# Substitutions in a helical minibinder against a bacterial LAGLIDADG domain-containing protein

How can a small helical binder cover a nonpolar patch while accommodating the charges around it? The target, a bacterial homing endonuclease LAGLIDADG domain-containing protein, posed that problem. Its site set aromatic, leucine and methionine side chains among acidic and basic ones, next to a loop containing arginine and proline.

Target sequence: MTLGSFVRKRKYLFWSTKNYDGLSKEAVVEGILNYGDMNDVRELISLLGIQVVAKIFHEQTNRPRINYRPEVKNYFQLYFQKYA

Starting binder, 94 residues: MEGIIEEIEKLAKQLKKAGQEMHKLMESGKESDDELFKKTKSNGGPSSTMVFLLRELAKNGELSKEIRRDLIYAASQDDEELWLKVLKEIKKEQ

Structure prediction before any mutation:
Amino acid sequence: MTLGSFVRKRKYLFWSTKNYDGLSKEAVVEGILNYGDMNDVRELISLLGIQVVAKIFHEQTNRPRINYRPEVKNYFQLYFQKYA
Amino acid sequence: MEGIIEEIEKLAKQLKKAGQEMHKLMESGKESDDELFKKTKSNGGPSSTMVFLLRELAKNGELSKEIRRDLIYAASQDDEELWLKVLKEIKKEQ
């Protein structure tokens, strides 16, 4: 499964674009962690690897402006502490 | 302005307690990740209100640029002490 095919199965989560093949790994991680269900998260991790997803998440949450809701940020900080 | 600050303080304490509970539940291993994620989503209402209020407060032109930036940063953090610290700085400038 490619990243583009993963995204195309979940177009409803990427409503801000029609260029699904042009989305970066970073944009896909942000969308899935914020708006996907836990199965979407597991499939993303299977596709990219947990170390890649965790690294991207940590970089995205170590910014002056973060695009994660506080409860989502808290959950995935704990999640990656446990599993990554 | 004072009413918004009081509501933010109340929500900050509520969200911090919810975060501590999530930490305990995840360490216990007694609930599935699906159950824990569902509980995370149940804090969406209070969390959305908190983020909204912090961002609305950050639009106040009477606040310094530095304080407005700190409010936006605080809106992205689950850290009651940070939220309360920024609110104290606002009260000093009043």

However reasonable they look, all structures and binding effects here were computed, not measured. Each trial was compared with the reference, the best design up to that point, beginning with the starting binder. Substitutions always refer to the binder.

## Trial 1: D33L/S48A

Both substitutions removed polar groups from helix 2. Binder D33 had packed against and hydrogen-bonded to target Y83, with its backbone bonded to target Y75, while S48 had hydrogen-bonded to target R69. Predicted affinity decreased, and the starting binder remained the reference. The variant had no reliable bound pose. Lost side-chain hydrogen bonds were a plausible cause, though the two effects could not be separated.

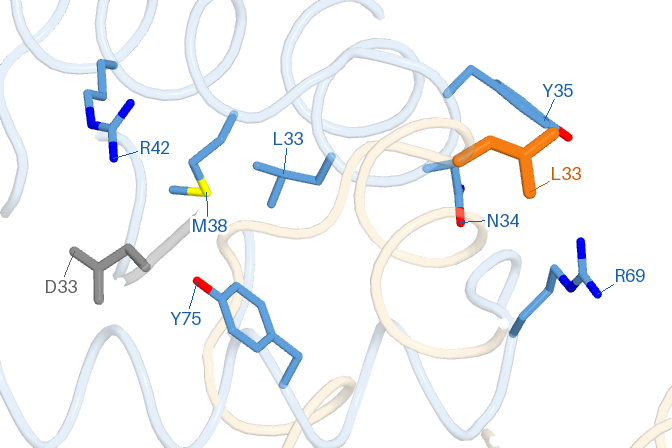
D33L, with the variant overlaid on the earlier pose, shows the old side chain in gray, the new in orange and target residues including M38, R42 and Y75 in blue. These views use one predicted model apiece and draw its polar contacts as dashes; the text follows the consensus of the predictions, so the two can differ.

## Trial 2: R55K/Y73I

Binder R55, in helix 2, had no consistent partner, and Y73, in helix 3, rested on target P64. The calculation disfavored the pair, which was dropped. The variant could not be placed with confidence. Aromatic rings stack well on proline, so losing the tyrosine may have mattered more than exchanging one positive side chain for another.

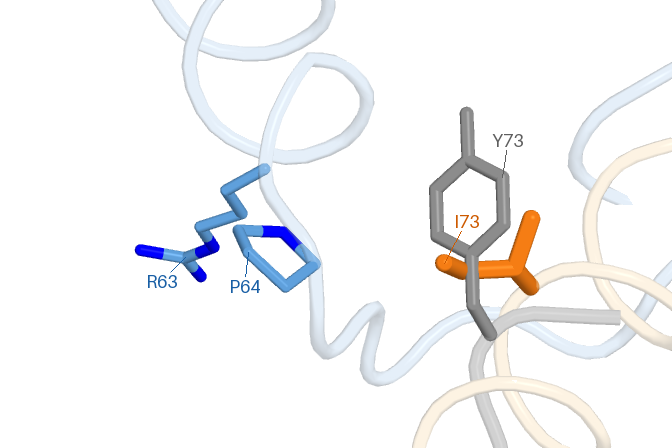
Y73I is shown beside target R63 and P64.

## Trial 3: S47Q/S76D

S47 in binder helix 2 had hydrogen-bonded to target E71, while S76 in helix 3 only grazed target I66. Replacing both lowered predicted affinity, so the reference stood. No dependable complex emerged. Glutamine may have been too long to reproduce the serine's bond, or aspartate may have been poorly solvated beside isoleucine.

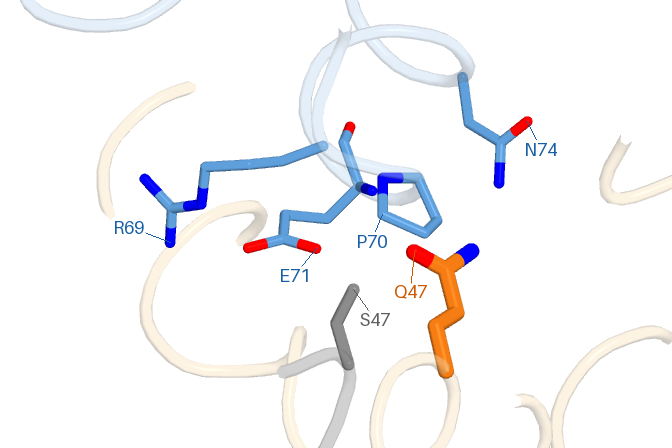
S47Q appears with target R69, P70, E71 and N74.

## Trial 4: M22E/L36W

Binder M22, in helix 1, lay against target L78, and L36, in helix 2, brushed target Y75. This combination was disfavored by the calculation and set aside. Its binding geometry remained uncertain. A carboxylate against leucine would lose water without gaining a partner, and tryptophan might have crowded the interface, but neither explanation was tested alone.

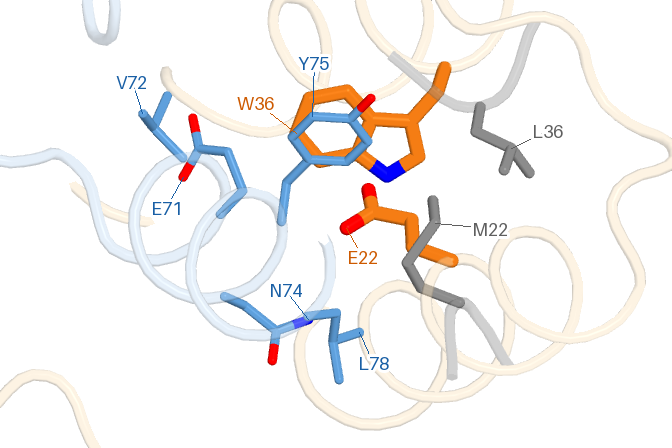
M22E/L36W is drawn with target residues including N74, Y75 and L78.

## Trial 5: S47R/S48D

Charged residues replaced the helix 2 serines that had hydrogen-bonded to target E71 and R69, respectively. Predicted affinity fell, leaving the reference unchanged. Although each new charge was opposite to that of the old partner, no convincing pose resulted. Salt bridges also need suitable spacing, which positions that accommodated serine may not have offered.

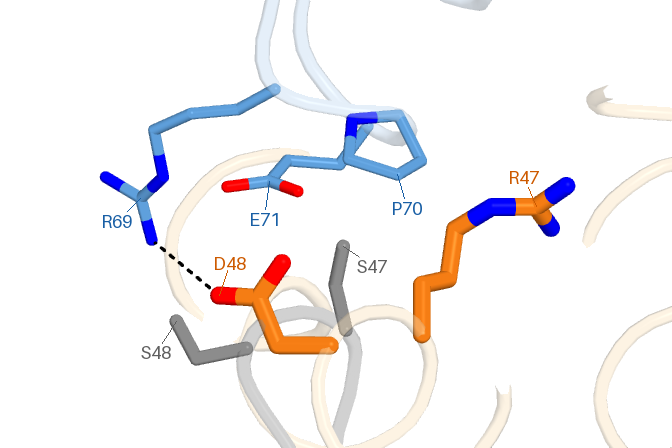
S47R/S48D is shown near target R69, P70 and E71.

## Trial 6: H23A/S76N

Binder H23, in helix 1, had leaned on target L78, and S76 had marginal contact with target I66. Predicted affinity increased, and both substitutions entered the reference. A23 still met target L78, whereas N76 had no persistent contact. Alanine may have offered a better helix former and a less polar surface for the leucine, but the contacts did not establish which substitution helped.

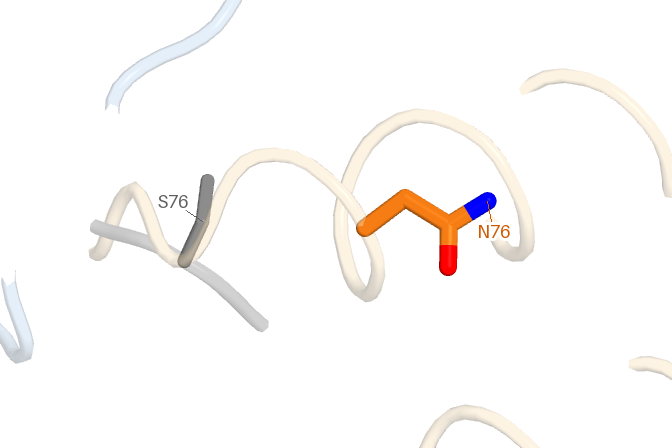
S76N is shown with the old binder overlaid on the new pose and no target residue near enough to draw.

## Trial 7: F37K

F37, in binder helix 2, sat among target D37, M38, Y75 and F76. Lysine there caused a large decrease in predicted affinity and was not retained. The variant had no trustworthy placement. This single substitution suggested that the mostly nonpolar pocket needed the ring, and that possible pairing with target D37 was no adequate replacement.

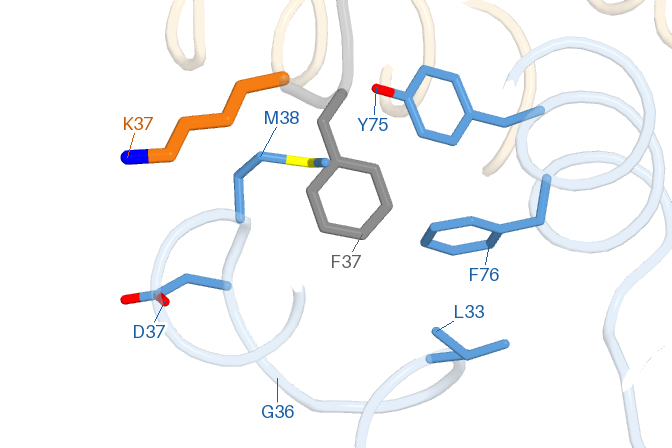
F37K, overlaid on the earlier pose, is shown among target residues including D37, M38, Y75 and F76.

## Trial 8: D33L

Leucine replaced binder D33 again, now alone. The aspartate had contacted and hydrogen-bonded to target Y83, and its backbone had bonded to target Y75. The calculation strongly disfavored the change, and D33 stayed. No bound arrangement was well supported. Because leucine is broadly similar in shape, the loss probably reflected the missing carboxylate and its bond to the tyrosine.

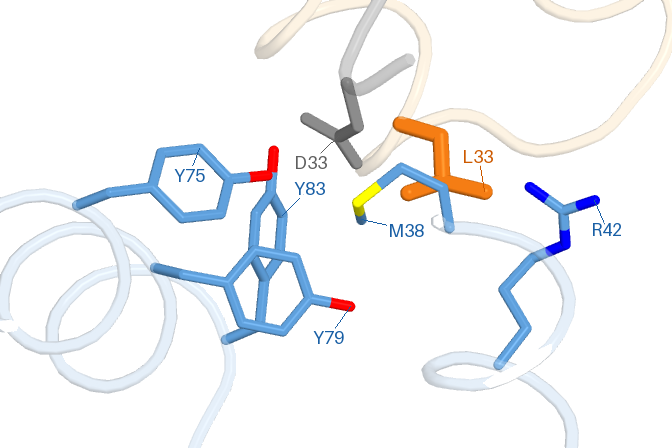
D33L appears with target M38, R42, Y75, Y79 and Y83.

## Trial 9: T40A/D78F

In the reference, T40 of helix 2 touched target E71 and Y75, and binder loop residue D78 lay against target R69 and P70. The pair was favored by the calculation and carried forward. A40 kept the contact with target Y75, while F78 met target Y68 and R69. Either alanine's helix preference or the replacement of the loop aspartate could have contributed.

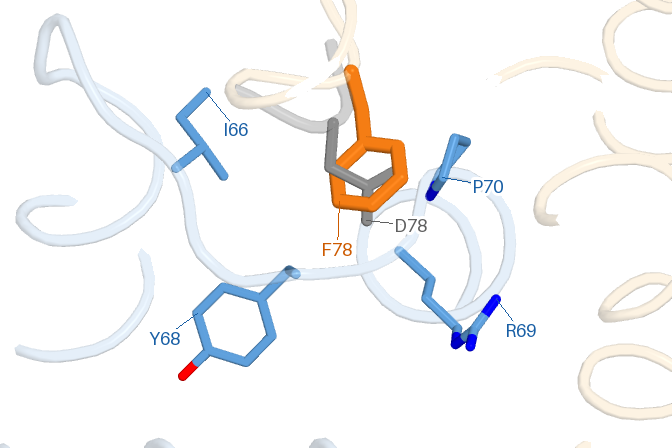
D78F is drawn beside target I66, Y68, R69 and P70.

## Trial 10: M22I/F37E

Binder M22 now contacted target Y75 and L78, and F37 occupied the pocket formed by target D37, M38, Y75 and F76. Predicted affinity dropped sharply, and neither substitution was kept. The complex could not be modelled reliably. Given the F37K result, a charge in that pocket was the likelier cause, although isoleucine's share was unknown.

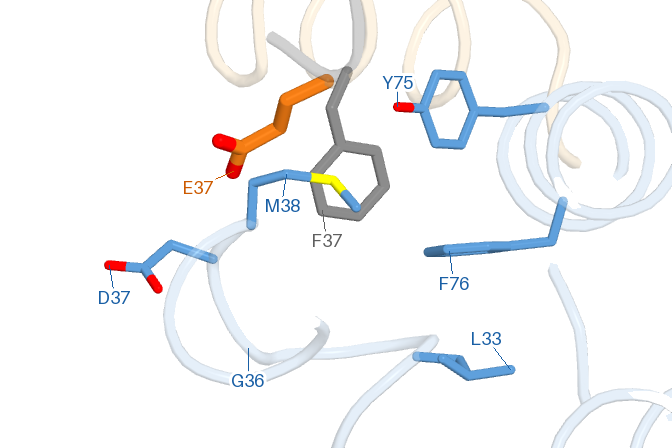
F37E, overlaid on the earlier pose, appears with target residues including D37, M38, Y75 and F76.

## Trial 11: G19Y

G19, in binder helix 1, had made a backbone hydrogen bond to target N74. With tyrosine there, predicted affinity rose, and the variant became the reference. The ring lay against target E71 and N74, probably covering surface that glycine had left open.

Elsewhere, binder N76 gained contact with target R65 and a backbone-to-backbone hydrogen bond with target I66, which may also have helped. Binder Q77 lost its packing against target R65, and binder R55 came close to that same positive residue.

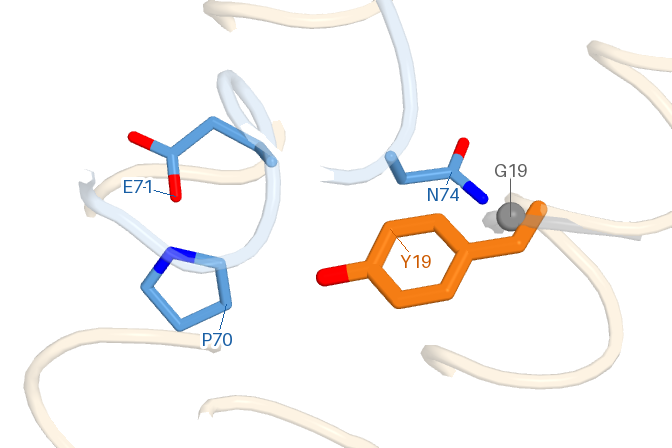
G19Y is shown with target P70, E71 and N74.

## Trial 12: F78W/D79L

In the binder loop, F78 now touched target I66, Y68, R69 and P70, while D79 skimmed target K73. Predicted affinity was essentially unchanged, and the reference was kept. W78 contacted only target P70, and L79 had no stable partner. Binder N76 lost its interactions, but M26 gained packing with target K82 and Q77 with target P64. These changes may have offset one another, or the phenylalanine's contacts may have contributed little.

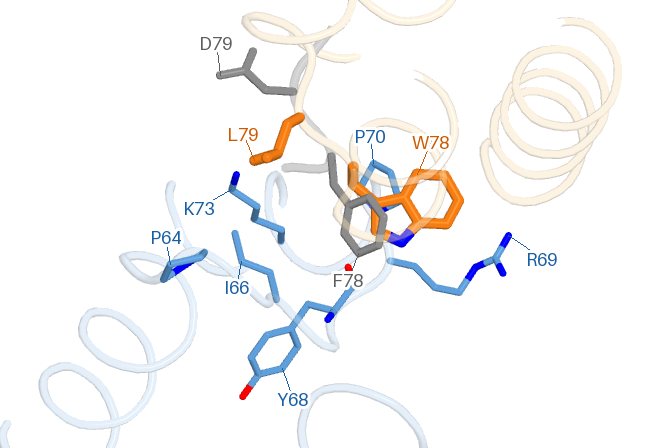
F78W/D79L appears near target residues including I66, Y68, P70 and K73.

## Trial 13: M26D

M26 reached from binder helix 1 to target Y75, L78 and Y79, and its backbone hydrogen-bonded to target K82. Aspartate was disfavored by the calculation, so methionine stayed. D26 formed a salt bridge with target K82 and still touched L78, but lost both tyrosines. Binder M22 and A23 also lost contact with target L78, although L36 gained packing against target Y75. The ion pair apparently could not repay the lost nonpolar burial.

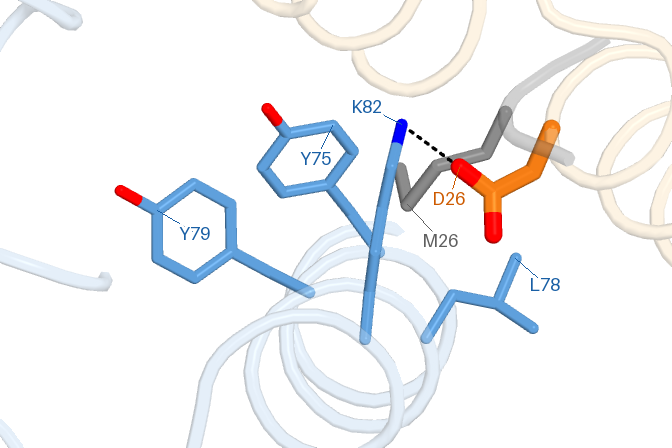
M26D is drawn with target Y75, L78, Y79 and K82.

## Trial 14: D33F/F78M

Binder D33 held its bonds to target Y75 and Y83, and F78 lay across target I66, Y68, R69 and P70. A large decrease in predicted affinity followed their replacement, and the reference stood.

F33 kept the backbone bond and packed against target M38, R42 and Y79, but no longer engaged Y83. M78 made only glancing contacts, binder Y19 gained target P70, and N76 lost its packing with target R65. As with D33L, nonpolar bulk seemed a poor exchange for the carboxylate, though F78M may have shared the cost.

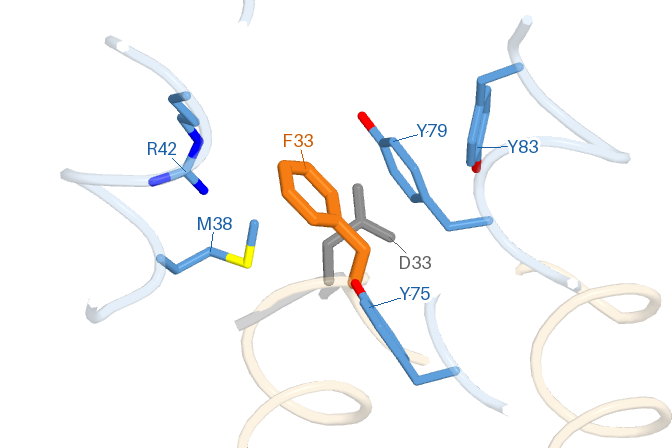
D33F is shown among target M38, R42, Y75, Y79 and Y83.

## Trial 15: M22L/F78G

Binder M22 rested on target L78, while F78 spanned target I66, Y68, R69 and P70. Predicted affinity increased greatly, and both substitutions passed into the reference. L22 kept the contact with target L78, G78 only skirted target P70 and K73, and binder D33 gained packing with target M38.

The contacts did not explain so large a gain. Leucine may have fitted with less loss of side-chain freedom, or glycine may have relaxed the loop. The ring at binder position 78 was evidently dispensable in this combination.

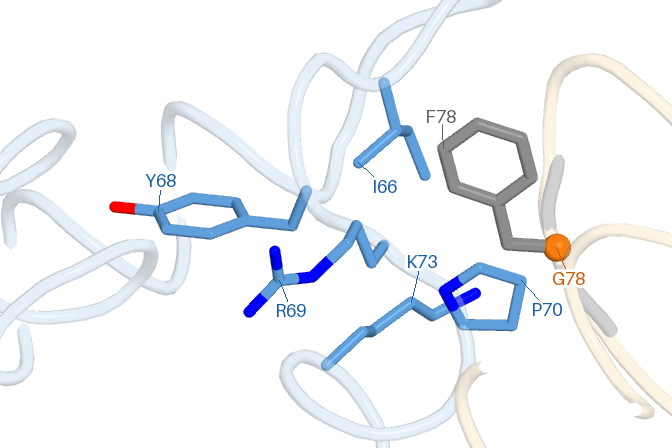
F78G appears beside target I66, Y68, R69, P70 and K73.

## Trial 16: A23Y/D34P

Binder A23 touched target L78, and D34, in helix 2, packed against target M38 and formed a salt bridge with R42. The pair was strongly disfavored by the calculation and discarded. Y23 still met target L78, and P34 touched target M38 and R42 without the salt bridge. Binder R55 no longer lay near target R65. Losing the ion pair was a likely cost, with proline's backbone restriction and tyrosine's bulk also possible.

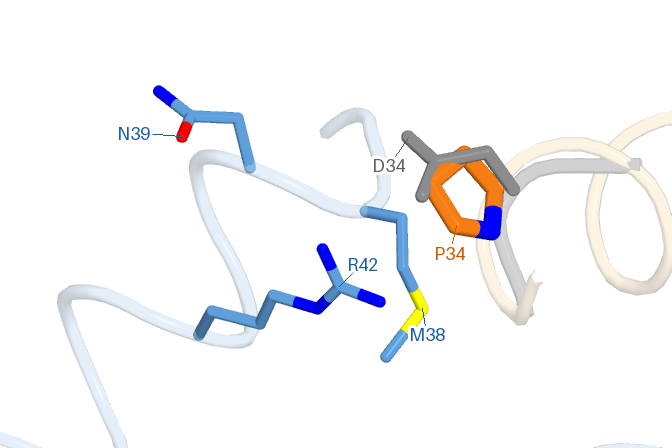
D34P is drawn with target M38, N39 and R42.

## Trial 17: L22I/M26L

In binder helix 1, L22 contacted target L78, and M26 contacted target Y75, L78, Y79 and K82. The calculation showed no clear preference, so the reference was retained.

I22 made only light contacts, while L26 kept target L78 and K82, including the backbone bond. Binder Y19 gained a hydrogen bond to the target E71 backbone, and L36 settled against target Y75. The bonds from binder D33 to target Y75 and from S47 to target E71 disappeared. Nonpolar replacements seemed tolerable here, perhaps through compensating adjustments.

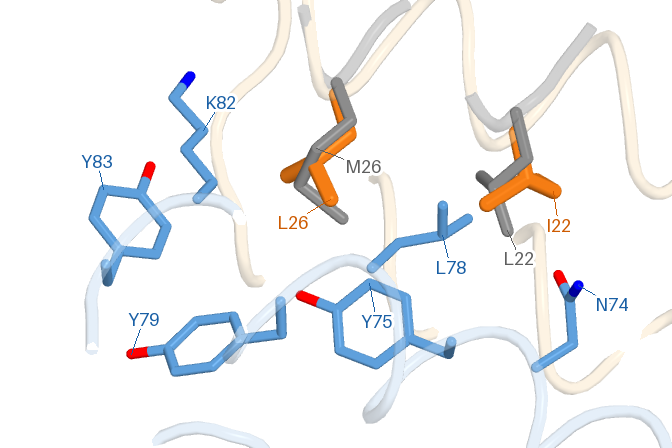
L22I/M26L is shown with target residues including Y75, L78, Y79 and K82.

## Trial 18: K41H/G78V

K41, in binder helix 2, had hydrogen-bonded to the backbone of target G36, and G78 lightly touched target P70 and K73. Predicted affinity fell steeply, and neither change was adopted. The binder shifted, leaving H41 just reaching target G36 and D37, and V78 just reaching target R69. Binder D33 lost target M38, W83 of helix 4 lost target P70, and R55 moved away from target R65. Histidine's shorter reach or valine's restriction of the loop could have caused the displacement.

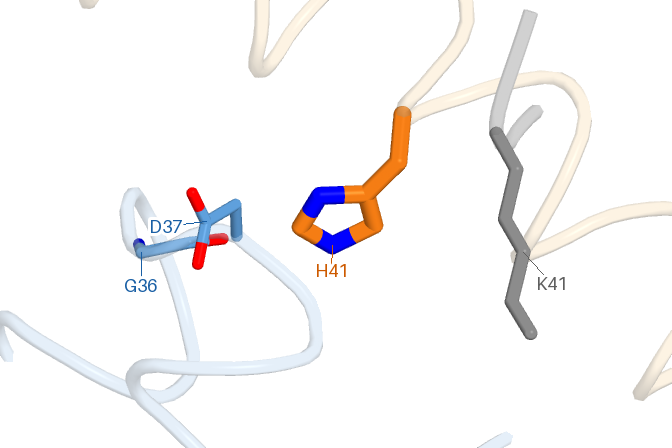
K41H appears near target G36 and D37, with the old binder overlaid on the new pose.

## Trial 19: Y19K

Binder Y19 lay against target E71 and N74. The calculation strongly disfavored lysine, and tyrosine remained. K19 touched only target N74 and formed no salt bridge with E71, while binder S47 lost its bond to that glutamate. Together with G19Y, this suggested that a broad ring suited the surface better than either a flexible cation or no side chain.

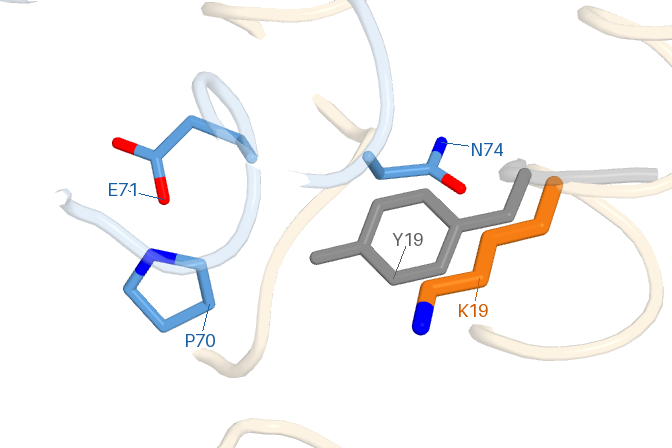
Y19K is drawn beside target P70, E71 and N74.

## The resulting design

The best design overall was the reference from trial 15, which carried G19Y/M22L/H23A/T40A/S76N/D78G relative to the start. Its predicted affinity was far higher than that of the starting binder, and its interface was modelled with confidence.

Final sequence: MEGIIEEIEKLAKQLKKAYQELAKLMESGKESDDELFKKAKSNGGPSSTMVFLLRELAKNGELSKEIRRDLIYAANQGDEELWLKVLKEIKKEQ

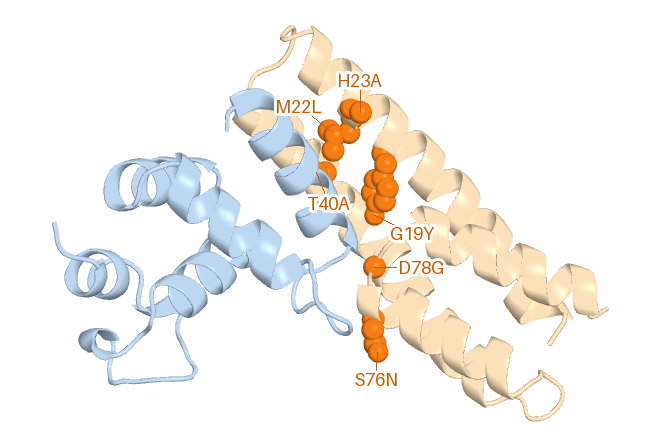
The whole final complex shows the target in pale blue, the binder in pale orange and the side chains that differ from the start as orange spheres.

## What the predictions favored for this target

The clearest preferences came from single substitutions. The predictions favored phenylalanine at binder position 37, in the pocket lined by target M38, Y75 and F76, and aspartate at 33, hydrogen-bonded to target Y83. They also favored tyrosine at 19, against target E71 and N74, and a nonpolar residue at 26, where methionine covered target Y75, L78 and Y79.

Evidence from paired substitutions was less certain. It supported leucine at binder position 22 and alanine at 23 around target L78, alanine at 40 against target Y75, and glycine at 78 in the binder loop. It also supported retaining binder D34 opposite target R42, K41 within reach of the target G36 backbone, a short hydrogen-bonding side chain at 47, and Y73 on target P64.

The changes to avoid were charges at binder positions 26 and 37, lysine at 19 and nonpolar residues at 33, and more tentatively glutamate at 22 and proline at 34. A nearby opposite charge or broader contact did not guarantee higher predicted affinity. The calculation favored nonpolar packing around target Y75 and L78, bordered by polar groups of the length needed to meet their partners.